Editing a minibinder against 6-carboxy-5,6,7,8-tetrahydropterin synthase

The target is 6-carboxy-5,6,7,8-tetrahydropterin synthase: MLTITRKLEFDAGHRIPDHKSQCRNLHGHRYTLEITLVGAVIEVEGSSDNGMIMDFSDIKTLAKQHLVDVWDHAFLVYEKDTAVRDFLATLPDHKTVIIDRIPTVENLARTAYDILKAAYKDHYGTGLHLQKLVLHETPNCWAEISEDR

The starting binder is: GKLLMLLKINDREAEVVVESPEQGPAKQQEAIDFLDRMRDDGVISDSEHEFAVQMVKMAVAFYLVFPDDNDDLDLEFNN

Structure prediction before any mutation:
Amino acid sequence: MLTITRKLEFDAGHRIPDHKSQCRNLHGHRYTLEITLVGAVIEVEGSSDNGMIMDFSDIKTLAKQHLVDVWDHAFLVYEKDTAVRDFLATLPDHKTVIIDRIPTVENLARTAYDILKAAYKDHYGTGLHLQKLVLHETPNCWAEISEDR
Amino acid sequence: GKLLMLLKINDREAEVVVESPEQGPAKQQEAIDFLDRMRDDGVISDSEHEFAVQMVKMAVAFYLVFPDDNDDLDLEFNN
């Protein structure tokens, strides 16, 4: 079993739309995304010119294309947070990403996992798949999703 | 109402309070000046600076539209 881990970063804003507690702030974070993929096989037949070499160079490219570059510099807004969505829509040159869940670190991790699992399945088939995703909102606050169930 | 902008970058912090809409432009610039110093001192990257400035502008714009029902800004970078 071969596992491969990549670490990527992006900056994003969010808020938790729920009540009049001090949690009604606009928050900006540098998120750290850690993804672990497990590969089925990399075989080299004992010759420098014939082995099946899995090209892992696309792991970061796919993560950037489907998730990291999409969320980077964006405000992540819950689809039902209509007052904030309507306000953001009035801003020129503003990057907004609508999320179908309240954008807690737990829900963002679930959303990221679903997106990347599908992307890696589409690209690698059975050769490499997403085993685990960890999303850090701060160094001391993170969520982890793994496939083991 | 008023807008509180709390900017935390590692062990450095700035607190900028907008007490009325008329103060919006000046207080926005005060927050951006802090962020400029953090970039110039190498504490944040150009990319982090760009994002942070966008967040400050958004928070002030939101306050100017909803001065009695705005959200405060809590921007935090830990490297």

All complexes here are computed models, so every binding outcome is a prediction rather than a measurement.

With the starting binder as the reference, is there any binding benefit from D74H?

Prediction: No benefit, no harm, so the reference stays. Both aspartate and histidine lie against target H27, and histidine also reaches N25. This strand position bonds to target L26 and G28 through its backbone, which probably explains why either side chain serves.

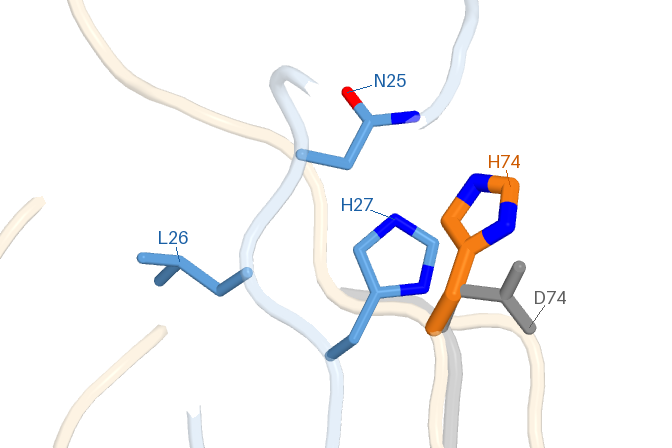
D74H, with the old side chain in gray, the new one in orange, and target N25, L26 and H27 in blue. These views use one predicted model apiece and draw its polar contacts as dashes; the text counts only contacts that most of the models share.

Does E48M reduce how well the binder holds onto the target?

Prediction: No, the hold becomes firmer, and this mutant becomes the reference. On the binder's second helix, E48 forms a salt bridge with target R30 but sits near the negative D11. Methionine gives up the bridge and still rests against R30, suggesting that relief from repulsion outweighs the lost attraction.

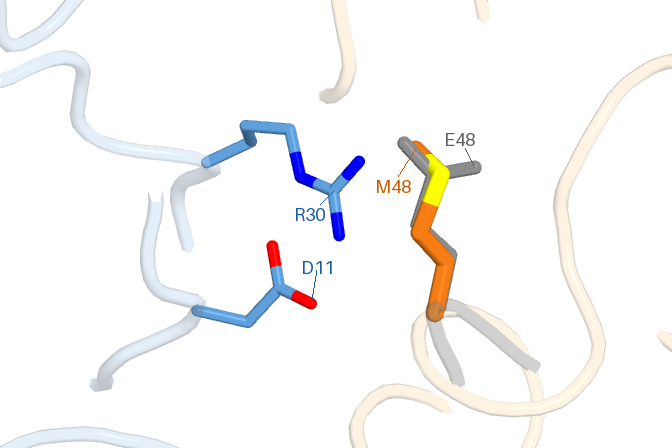
E48M beside target D11 and R30.

Could you say whether S45G is a favourable change for binding?

Prediction: It is neutral and is not kept. Neither residue makes lasting contact with the target from this loop. Elsewhere, binder M58 gains contact with target L26, while binder F51 loses target G28.

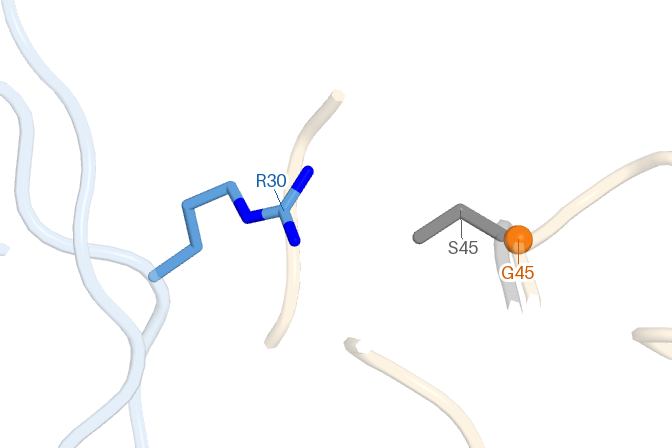
S45G shown with target R30.

Is D71E+D74P an upgrade over the reference for binding?

Prediction: No, it is a large downgrade. Binder E71 keeps the contacts with target R24 but loses the salt bridge to R15. Binder P74, lacking an amide hydrogen, loses the backbone bond to target L26. Either loss could matter, and this mutant cannot separate them.

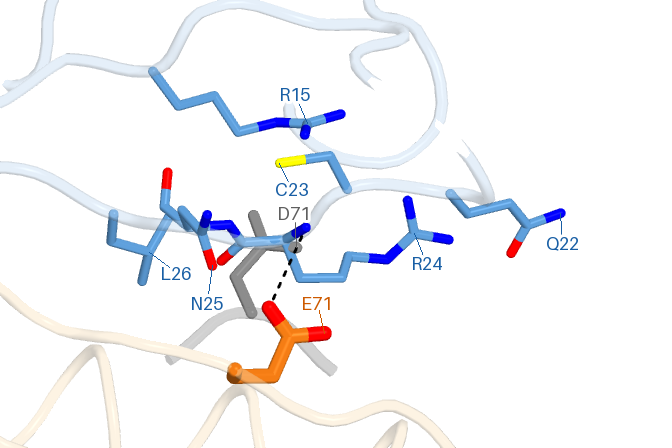
D71E among target R15, R24 and their neighbours.

Does F51Y+N78Y strengthen or weaken the complex?

Prediction: It does neither, and both edits are dropped. Binder Y51 stays against target D11, A12 and H73, leaves G28, and hydrogen bonds to the backbone of G13 and A74. Binder Y78 touches target T138 as well as P139. The new bonds may only repay the cost of taking a hydroxyl out of water.

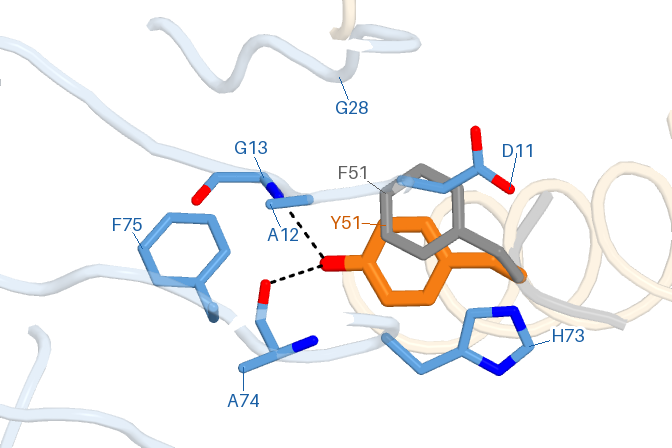
F51Y with target D11, A12, G13, H73 and A74.

Is there any binding benefit from A61I+D69S?

Prediction: No benefit and no harm, so the reference stands. Binder I61 settles against target F87 and L91, which alanine only grazes, but binder V65 loses its contact with that phenylalanine, perhaps an even trade. Binder position 69 hardly meets the target in either model.

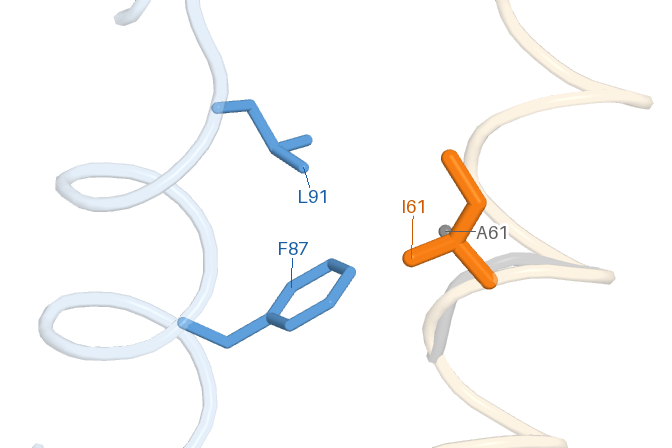
A61I next to target F87 and L91.

Does D74P alone reduce the binder's hold on the target?

Prediction: Yes, the hold is greatly reduced. Proline keeps the contact with target H27 and the backbone bond to G28, but cannot donate a hydrogen bond to L26. Since histidine preserves both bonds and is tolerated, broken strand pairing is the likely cause. This edit could by itself account for the result of D71E+D74P.

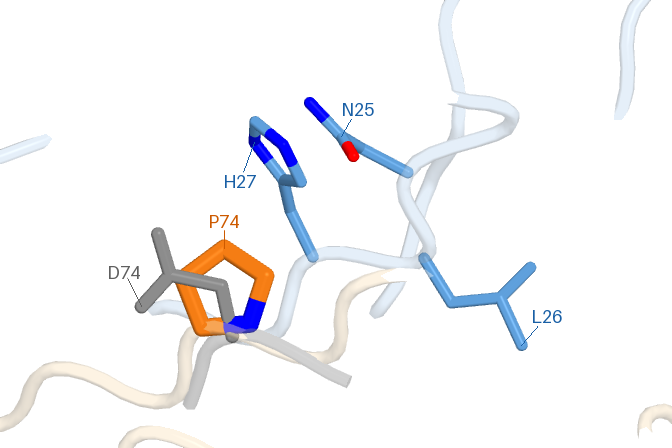
D74P alongside target N25, L26 and H27.

Is F62E a favourable change for binding the target?

Prediction: It is neither favourable nor harmful, and the binder keeps F62. Glutamate still leans on target F87, presumably through its methylene groups, though binder V65 loses touch with that ring. An aromatic side chain appears dispensable here in this reference.

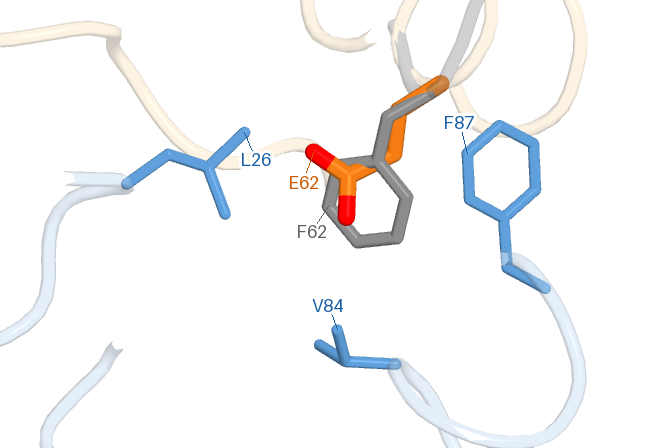
F62E with target L26, V84 and F87.

Is F51H+M58F an upgrade over the reference?

Prediction: No, it is a steep downgrade. Binder H51 retains target D11, A12 and H73 but loses G28. Binder F58 retains target F75, L88 and L91, adds L26 and F87, and loses H94. Histidine may be too small and polar for its site, or a rigid ring may fit less well than flexible methionine, but neither edit is tested alone.

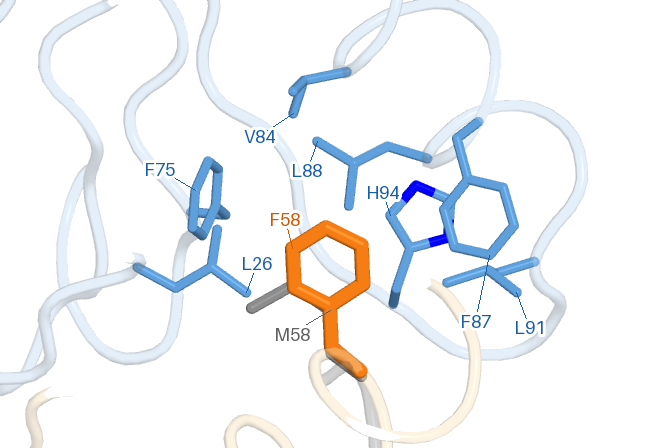
M58F amid target L26, F75, F87, L88, L91 and H94.

Does Q54E+L73Y strengthen or weaken the complex?

Prediction: It weakens it greatly. Binder position 54 only brushes target H73 before and after. Binder L73 rests on target L26, whereas tyrosine lies against R24 instead. Losing the hydrophobic contact between the leucines is a plausible cause, though the added charge of Q54E may contribute.

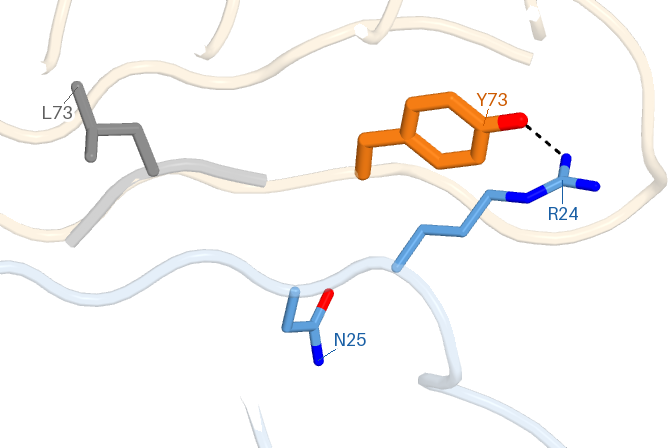
L73Y near target R24 and N25, with the old binder laid onto the new pose.

Does D72Y bring any binding benefit?

Prediction: No benefit, no harm, and the edit is left behind. Tyrosine keeps the backbone bond to target L26, adds one to R24, and touches N25. Binder D71 also gains a salt bridge with target R24. The contacts do not explain why these additions bring no gain.

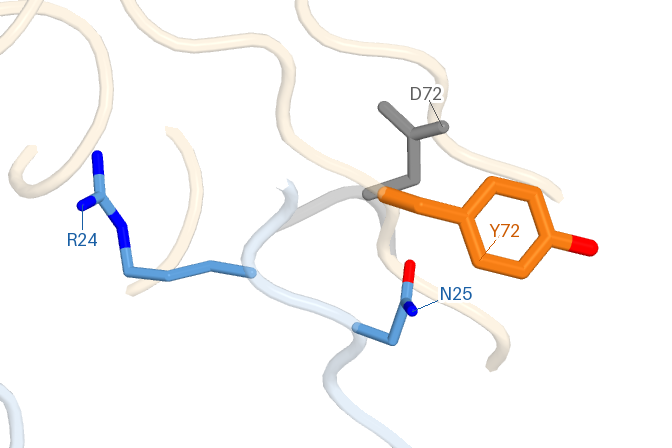
D72Y beside target R24 and N25.

Does D72Q+F77L reduce how well the binder holds on?

Prediction: No, the hold becomes firmer, and both edits join E48M in the reference. Binder Q72 adds a backbone bond to target R24, which also gains a salt bridge from binder D71. Binder L77 touches target H29 and R30, as phenylalanine does. D72Y makes the same new bonds without benefit, so they seem insufficient as an explanation, and neither edit can take sole credit.

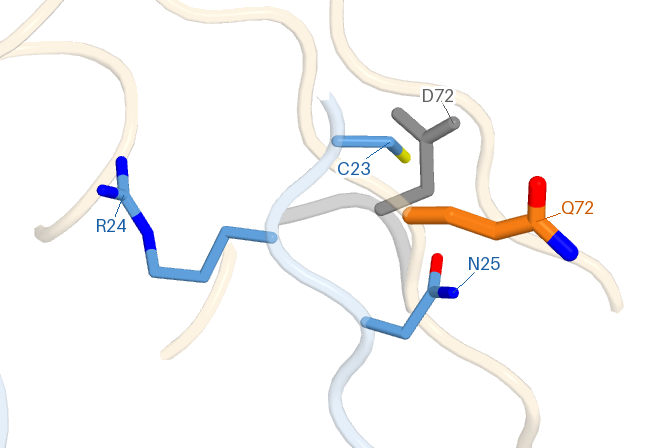
D72Q with target C23, R24 and N25.

Could you say whether F51R is favourable for binding?

Prediction: No, it is strongly unfavourable. Binder F51 nestles among target D11, A12, G28 and H73. With arginine, the binder cannot be placed reliably, so its new contacts are unknown. The site probably prefers a large neutral ring to a long charged chain, consistent with its tolerance of tyrosine.

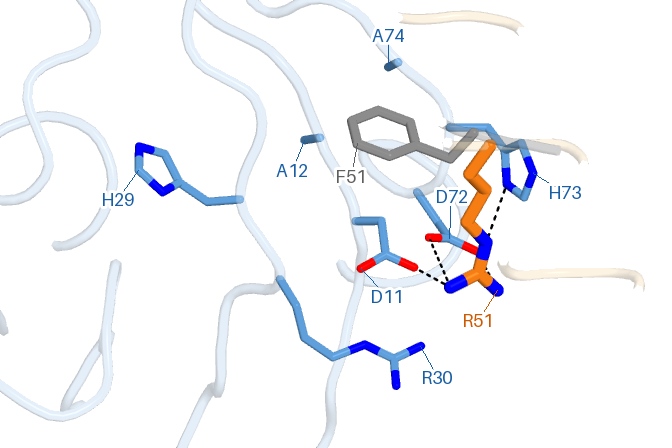
F51R shown with target D11, A12, R30 and H73.

Is S47Y an upgrade over the reference for binding?

Prediction: No, it is a downgrade. Tyrosine preserves the backbone hydrogen bond to target H73, lies against target D72 and H73, and hydrogen bonds to that aspartate. These added contacts leave the decline unexplained, and the binder keeps serine.

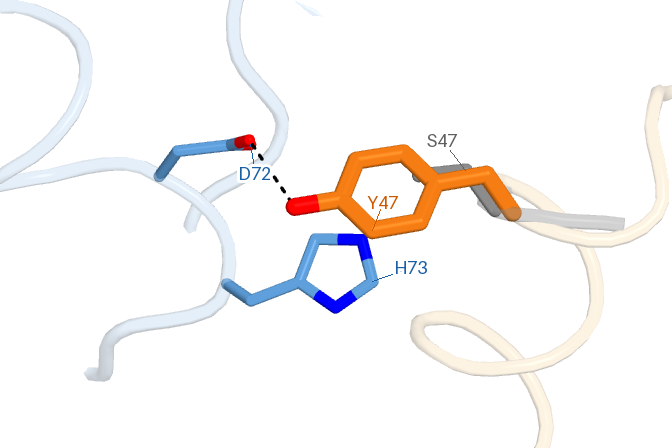
S47Y next to target D72 and H73.

Does L77R+N78Q strengthen or weaken the complex?

Prediction: It weakens it sharply. Binder R77 brings a positive charge close to target R30 and loses contact with H29. Binder M48 also parts from target R30, and binder Q78 only skims target P139. Charge repulsion is a likely contributor, although the two edits are not separated.

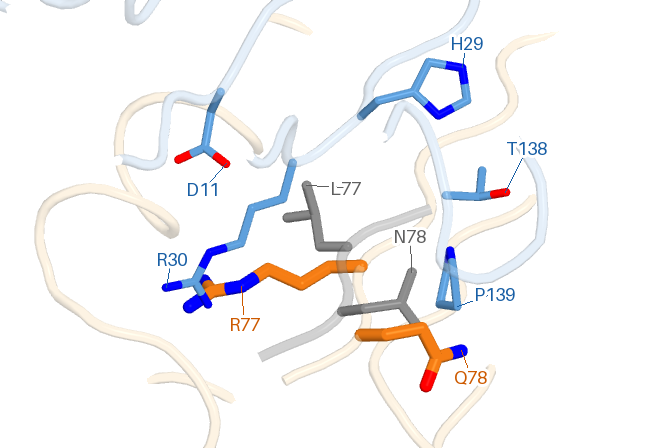
L77R+N78Q with target H29, R30, T138 and P139.

Is there any binding benefit from F62Y+N78H?

Prediction: None, the pair is a serious liability. Binder Y62 keeps target V84 and F87 but loses R24, while binder H78 still meets target P139. Target R24 also loses its backbone bond with binder N70 and its packing with binder D71, and binder M58 leaves target H94. Loosening around target R24 may be responsible, but both edited positions tolerate other residues in earlier mutants, so the blame is uncertain.

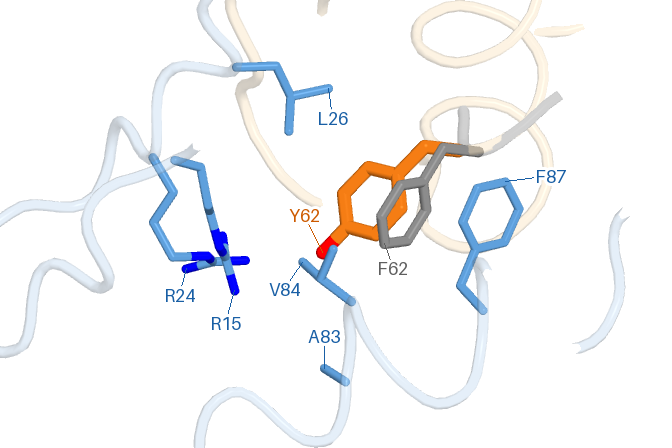
F62Y among target R24, V84, F87 and nearby residues.

The best design overall carries E48M+D72Q+F77L and is predicted to bind far better than the start, with a confidently modelled interface.

Its sequence is: GKLLMLLKINDREAEVVVESPEQGPAKQQEAIDFLDRMRDDGVISDSMHEFAVQMVKMAVAFYLVFPDDNDQLDLELNN

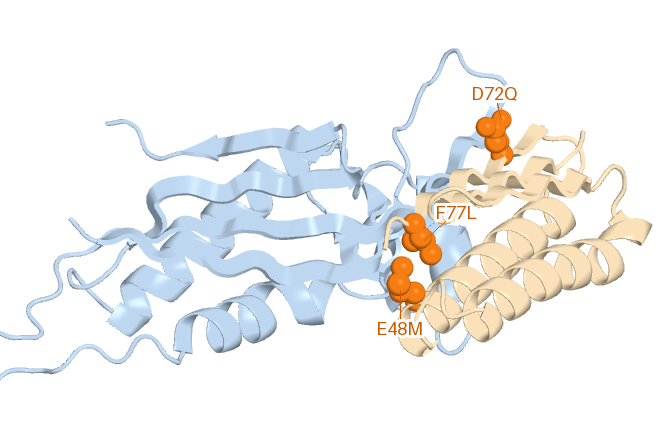
The whole final complex, with the target in pale blue, the binder in pale orange, and the side chains of E48M+D72Q+F77L as orange spheres.

The predictions favour a binder whose strand, from N70 to E76, pairs its backbone with target R24, L26 and G28. Binder position 74 accepts aspartate or histidine, but not proline. The best strand has leucine at 73 against target L26, and combines glutamine at 72 with leucine at 77, the latter beside target H29 and R30.

On the binder's helix, the predictions favour serine over tyrosine at 47, uncharged methionine at 48 near target D11 and R30, and phenylalanine or tyrosine at 51, where arginine should be avoided. Binder M58 remains against target F75, L88 and L91, and binder F62 against target F87. With less certainty, because the edits come in pairs, the predictions also argue against histidine at binder position 51, phenylalanine at 58, tyrosine at 73, arginine at 77, and F62Y+N78H. Overall, they reward intact backbone pairing and the avoidance of nearby like charges more reliably than extra contacts.